# A minibinder for an actinomycete cysteine hydrolase

The target is a cysteine hydrolase from Actinomycetes, or possibly one domain of it: MPGTALLEIDFQGWIVALVDDPAVVTRAERVRVAQRARGAHLFCLRYLDADGGERGDPRSAEARFIPALAPPADALVLSKSGRDAFDDPDLETNLRIRGVAHVVLTGLLTDHGVLHAARSAHRLGFEVTVIADACRSDTAANHDAGLRALTSLGAHVR

The starting binder has 66 residues: MSEEARRIGRKQIAQARFHASAFLKESERVVDSGNVPTGEDIDEVEFAFNKLRNAVDEFLKNLRAQ

This is the structural model for those sequences.
Amino acid sequence: MPGTALLEIDFQGWIVALVDDPAVVTRAERVRVAQRARGAHLFCLRYLDADGGERGDPRSAEARFIPALAPPADALVLSKSGRDAFDDPDLETNLRIRGVAHVVLTGLLTDHGVLHAARSAHRLGFEVTVIADACRSDTAANHDAGLRALTSLGAHVR
Amino acid sequence: MSEEARRIGRKQIAQARFHASAFLKESERVVDSGNVPTGEDIDEVEFAFNKLRNAVDEFLKNLRAQ
């Protein structure tokens, strides 16, 4: 699908360990396969703690992408030290130069990194779709609140 | 305490740590901006605090159940 990017938010070891439904990884993998088959550009986003340590080192078991969602060679990998992936202007720039008008989001946590990225993408004029089953939070309550906030901002929650 | 209770407790501590960090980062953003806080700024700090409070409550419930 020309003009579409899949943004995978923070599928890293220590973050996956926080969630209430680790099967989210399998569902995100299925979404990746489907979106890539449709020609979407793949962006793999990760949080790296600015204070360093294992969560600041992309090679550590804590901060490494989980193996099932390791970035393929043609993915763009971007790192961030905050909650909003769009705080780094390189994300918007790389989306624009690829002609992206539609952003599809999967990731962790629904009510934190996913929500804030969706809000910024919407404000920047992208059409935003969030694949609800390929997102999770640390609790079902936080996940459900995240989905309501996503719907309220005008994202298409599927 | 049982091995299962220890496993649950460790996860709850990790969840509380995440929410504590989020609350502190959000609070620092508002204070360090130098601007008069907006209603939205205050709401974001409150949301982060409520998530931290809920995580601590669940941890304490687990400890009390031992």

The site on the target combines helices and loops. Trp14, Leu18, Leu109 and Leu115 offer hydrophobic surface, Asp111 and Asp138 carry negative charge, and Arg83 and Arg119 carry positive charge. Polar residues such as His112, Ser137 and Asn142 complete the site, which the binder meets with two helices.

All structures and outcomes here are computed, with a predicted interface judging each mutant in place of an experiment. Each mutant is made from the best design so far, called the parent, and compared with it.

## Around the target's Asp138, Arg83 and Leu18

What does His19Asn do in the binder's first helix?

Result: The mutant is expected to be a far weaker binder, and the parent stays. His19 hydrogen-bonds to the target's Asp138. Asparagine can also form hydrogen bonds, but it is shorter and may not reach this partner. That remains an inference, because the mutant cannot be placed on the target with confidence.

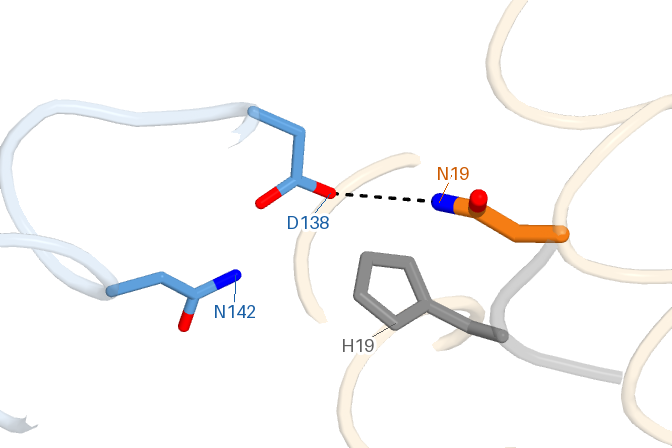
His19Asn near the target's Asp138 and Asn142, with the old side chain in gray, the new one in orange and target residues in blue. Only one of the repeated predictions is pictured each time, with dashes for its possible hydrogen bonds; only those that persist from model to model count as bonds in the text.

How does Glu44Thr, in the second helix, compare?

Result: Weaker binding is expected, so the mutation is dropped. Glu44 lies at the fringe of the target's Arg83, His116 and Arg119, whereas threonine only grazes Arg83. The binder's Glu26 gains some packing against Arg83, but a long acidic side chain at position 44 probably suits this positive patch better than a short neutral one.

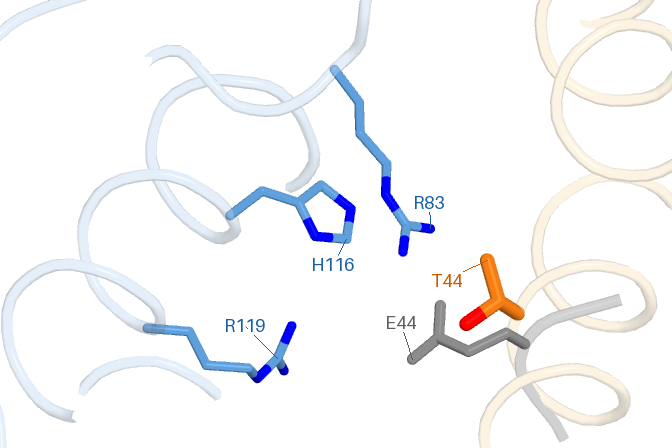
Glu44Thr with the target's Arg83, His116 and Arg119.

What follows from Lys11Tyr, early in the first helix?

Result: This mutant is expected to bind far more weakly and is set aside. Lys11 rests against the target's Leu18 and hydrogen-bonds to the backbone of Val19. With tyrosine there is no reliable model of the complex. A rigid ring may fit poorly where a flexible chain lay.

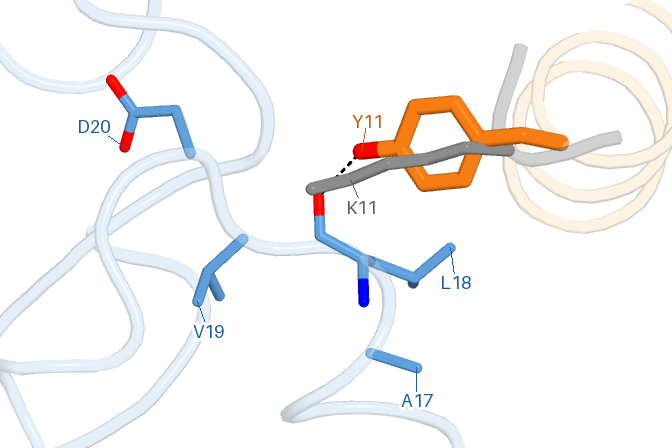
Lys11Tyr with the target's Ala17, Leu18, Val19 and Asp20.

## The target's Asp111 and the Leu18 edge

What is the effect of Lys51Ala in the second helix?

Result: The mutant is expected to be a stronger binder and becomes the parent. Lys51 formed a salt bridge with the target's Asp111. Alanine gives that up, while its backbone hydrogen-bonds to the target's Asn142.

Elsewhere, the binder's Phe47 now packs against Asp111 and Leu115, its Gln15 settles against Leu18, and its Arg17 is no longer close to the like charge of the target's Arg55. A small side chain seems to let the surfaces fit more closely, which may be worth more than the salt bridge.

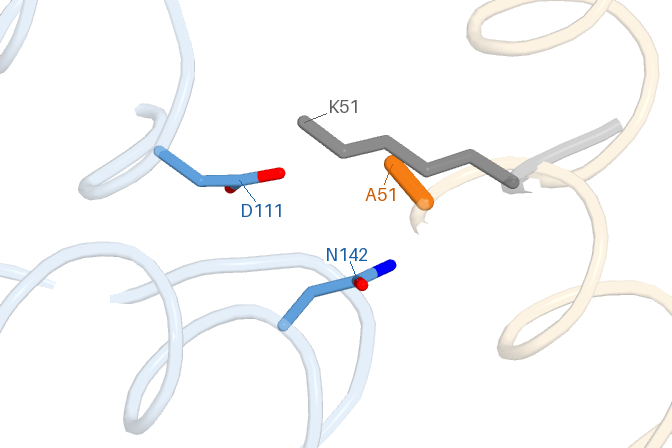
Lys51Ala with the target's Asp111 and Asn142.

How does Lys11Val fare on this parent?

Result: A weaker binder is expected, and Lys11 is retained. Valine makes only glancing contact with the target's Ala17, losing both the packing against Leu18 and the hydrogen bond to the Val19 backbone. It appears too short to reach either, and its side chain cannot donate a hydrogen bond.

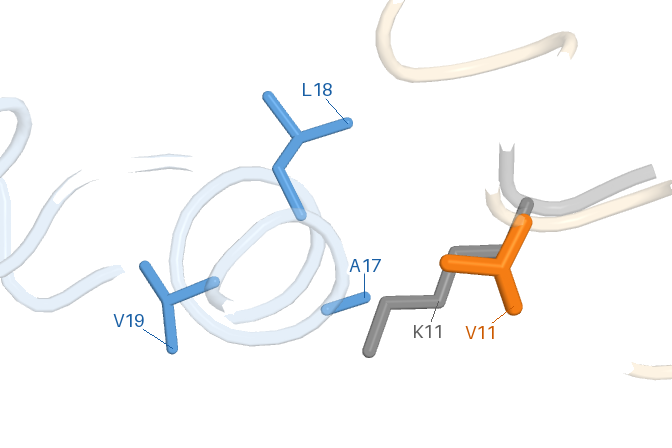
Lys11Val with the target's Ala17, Leu18 and Val19.

What happens with His19Arg?

Result: Binding is expected to be stronger, and this mutation is carried forward alongside Lys51Ala. In the parent, His19 lies against the target's Asp138 and hydrogen-bonds to it and to Asn142. Arginine forms salt bridges with both Asp111 and Asp138, plus a hydrogen bond to Ser137, although the binder's Phe47 loses contact with the target's Ala149.

Arginine's length and broad, positively charged tip plausibly let it span the two acids. It also gives Asp111 a charged partner again, now from the first helix.

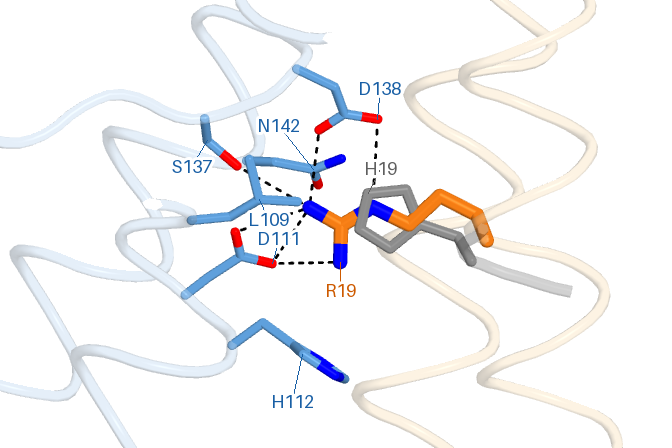
His19Arg with the target's Leu109, Asp111, His112, Ser137, Asp138 and Asn142.

What does Ala51Asp do to the Lys51Ala+His19Arg parent?

Result: The expectation is a much weaker binder, so alanine stays. The backbone hydrogen bond to the target's Asn142 gives way to a negative charge close to Asp111. The binder also loses the packing of Gln15 against Leu18 and of Phe47 against Asp111, as well as a salt bridge that Glu44 makes with Arg119 in the parent. Repulsion and added bulk probably disturb the fit well beyond position 51.

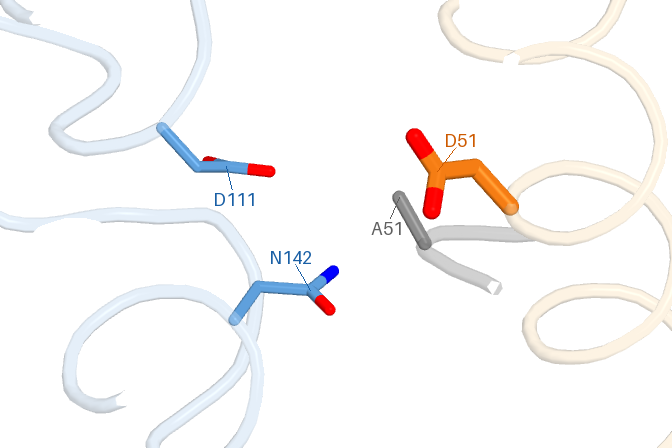
Ala51Asp with the target's Asp111 and Asn142.

## Along the first helix and across to the second

How does the design respond to Glu26Met?

Result: Expected binding is about the same, and the parent is kept. Glu26 forms a salt bridge with the target's Arg83, which methionine merely brushes. The pair seems to contribute little, perhaps because water competes for charges at the edge of an interface.

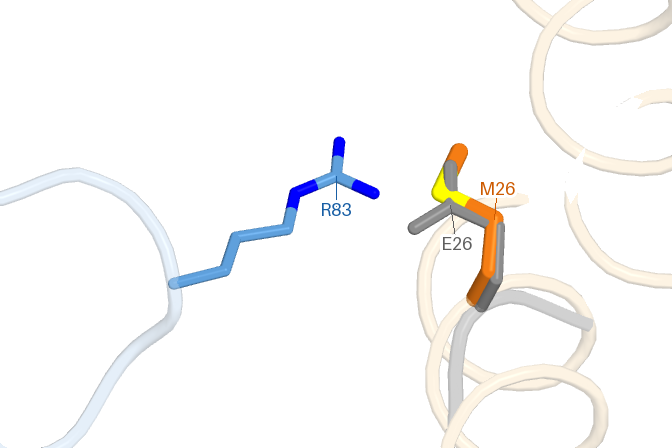
Glu26Met with the target's Arg83.

What comes of Lys11Arg?

Result: The mutant is expected to bind about as well as the parent and is not adopted. Arginine keeps the contact with the target's Leu18. In place of the hydrogen bond to the Val19 backbone, it lies against Asp20 and forms a salt bridge with it. This looks like an even trade between long, flexible, positive side chains.

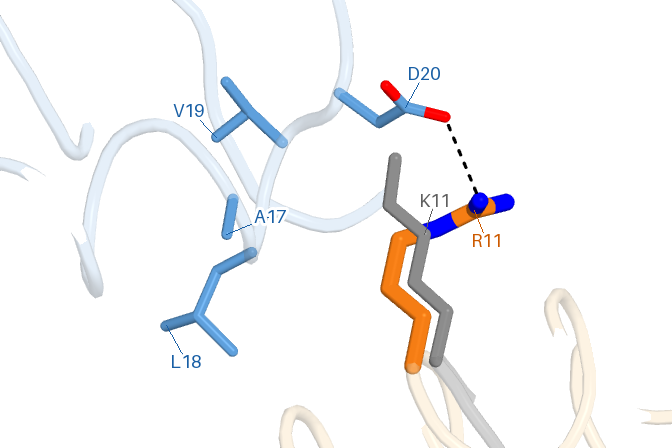
Lys11Arg with the target's Ala17, Leu18, Val19 and Asp20.

What about Ser21Asp, midway along the first helix?

Result: No real change in binding is expected, so serine remains. Neither residue makes a lasting contact with the target, which probably explains why the added charge is tolerated.

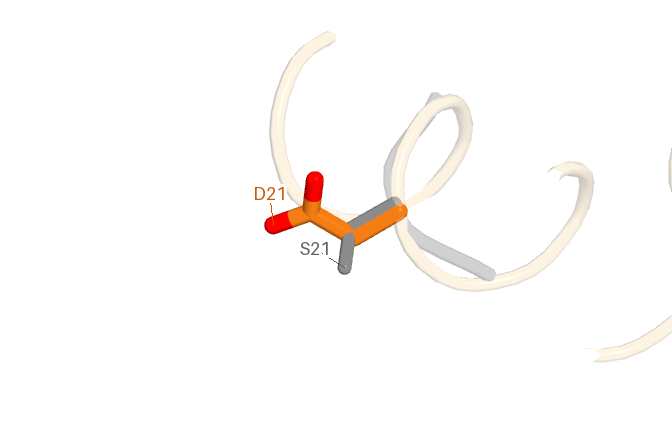
Ser21Asp, with no target residue close enough to be drawn.

Where does Ala51His leave the design?

Result: It is expected to be a far weaker binder, and the mutation is discarded. Histidine only skims the target's Asp111 and Asn142, without the backbone hydrogen bond that alanine makes. The binder's Phe47 comes away from Asp111 and Leu115, Gln15 comes away from Leu18, and Arg17 is again near the target's Arg55.

These changes largely undo those seen with Lys51Ala. Since lysine, aspartate and histidine all fare worse than alanine despite their different charges, size is the likeliest common cause.

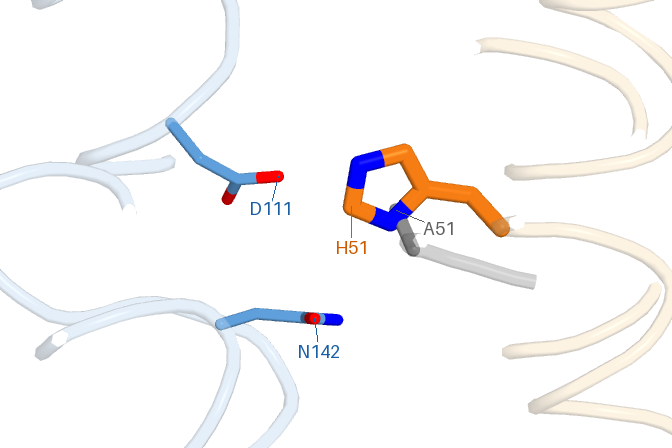
Ala51His with the target's Asp111 and Asn142.

## The first helix, from position 11 to position 25

What does Ala14Ser bring?

Result: The mutant is expected to be neither a stronger nor a weaker binder, and the parent stands. Alanine and serine both sit just within reach of the target's Leu18. The added hydroxyl finds no hydrogen-bonding partner on the target.

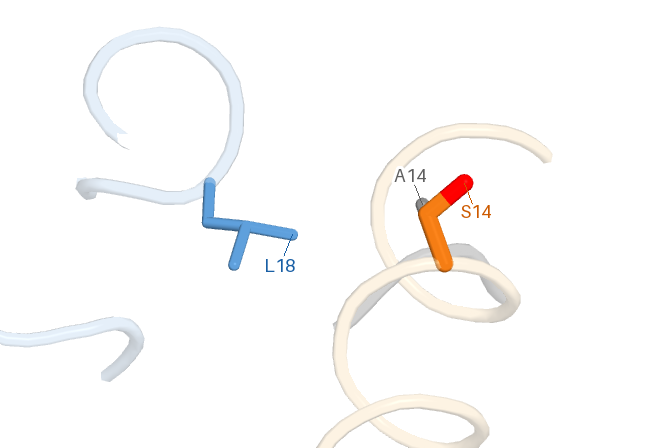
Ala14Ser with the target's Leu18.

What is the outcome of the charge reversal Lys25Asp?

Result: Binding is expected to stay much as it is, so the mutation is not kept. Lys25 hydrogen-bonded to the target's Tyr47 in the starting design, but it has no persistent target contact in this parent. Aspartate has none either, so the sign of the charge seems to matter little here.

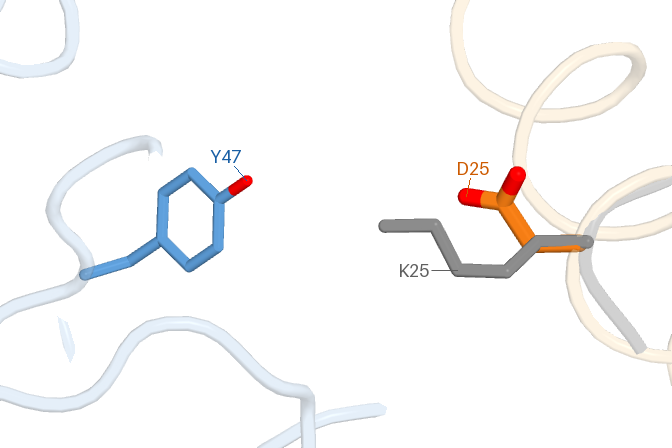
Lys25Asp with the target's Tyr47.

How does Lys11Val fare now that the parent carries Arg19?

Result: This time expected binding is about unchanged, and lysine stays. As before, valine gives up the target's Leu18 and the Val19 backbone for a faint contact with Ala17. These contacts do not explain why the earlier penalty disappears. Arg19 may make the interface less dependent on position 11, though that is uncertain.

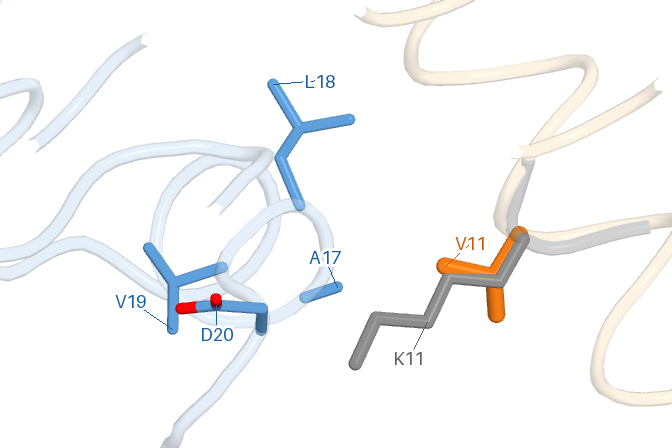
Lys11Val with the target's Ala17, Leu18, Val19 and Asp20.

What happens when Ala14Tyr introduces a large ring?

Result: The mutant is expected to match the parent roughly, and it is not carried forward. Where alanine hardly reached the target's Leu18, tyrosine packs against Ala17 and Leu18 and hydrogen-bonds to Arg55 and the Trp14 backbone. However, the binder's Lys11 loses its own contact with Leu18. The neighbors may compete for one surface, so the new contacts bring no clear gain.

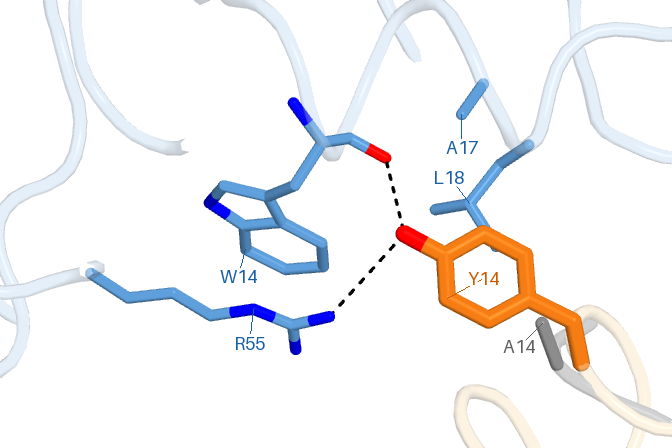
Ala14Tyr with the target's Trp14, Ala17, Leu18 and Arg55.

What is the effect of shortening a side chain with Gln15Asn?

Result: A weaker binder is expected, so glutamine is retained. Gln15 hydrogen-bonds to the backbones of the target's Leu18 and Asp138 and packs against both residues. Asparagine keeps only the hydrogen bond to Leu18 and the packing against Asp138. With the same amide on a chain one carbon shorter, it apparently cannot engage both sides fully.

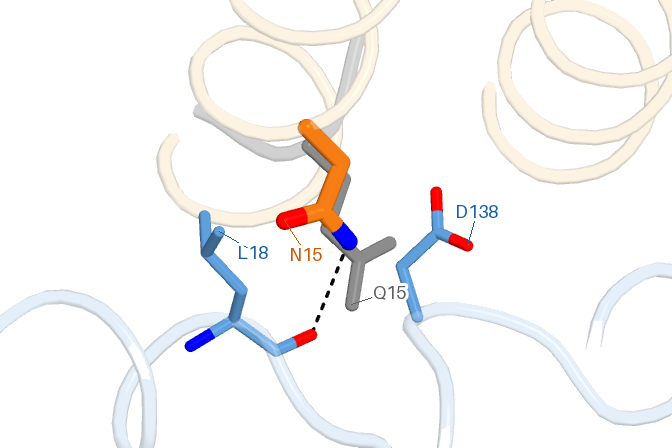
Gln15Asn with the target's Leu18 and Asp138.

## What the target wants from a binder

The best design is Lys51Ala+His19Arg. It has a confidently predicted interface and is expected to be a far stronger binder than the starting design.

Its sequence is: MSEEARRIGRKQIAQARFRASAFLKESERVVDSGNVPTGEDIDEVEFAFNALRNAVDEFLKNLRAQ

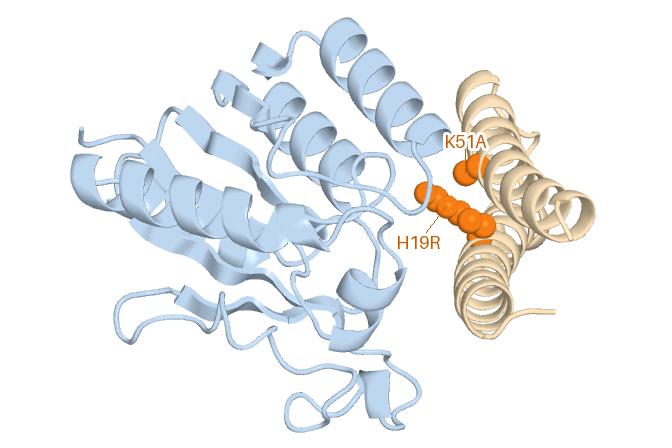
The whole final complex, with the target in pale blue, the binder in pale orange and the side chains that differ from the start as orange spheres.

The predictions favor a long, positive side chain at binder position 19, where arginine engages the target's Asp111 and Asp138, and a small one at position 51, where alanine appears to let Phe47 rest against Asp111 and Leu115. They also favor glutamine at 15, linking the target's Leu18 and Asp138, and glutamate at 44, facing Arg119. Lysine and arginine both serve at 11.

The binder's Phe18 supplies hydrophobic contact with the target's Trp14, Leu18, Leu109 and His112, while Asn54 meets Ala141 and Asn142, and Glu58 meets Thr139. Like Phe47, these residues are never mutated, so their preferences are untested. Positions 14, 21, 25 and 26 tolerate the substitutions tried.

The predictions argue against larger or acidic side chains at 51, shorter ones at 15, 19 and 44, and tyrosine at 11, where valine is at best neutral. On this target, they reward a close overall fit and side chains that reach several partners more than the mere presence of a salt bridge.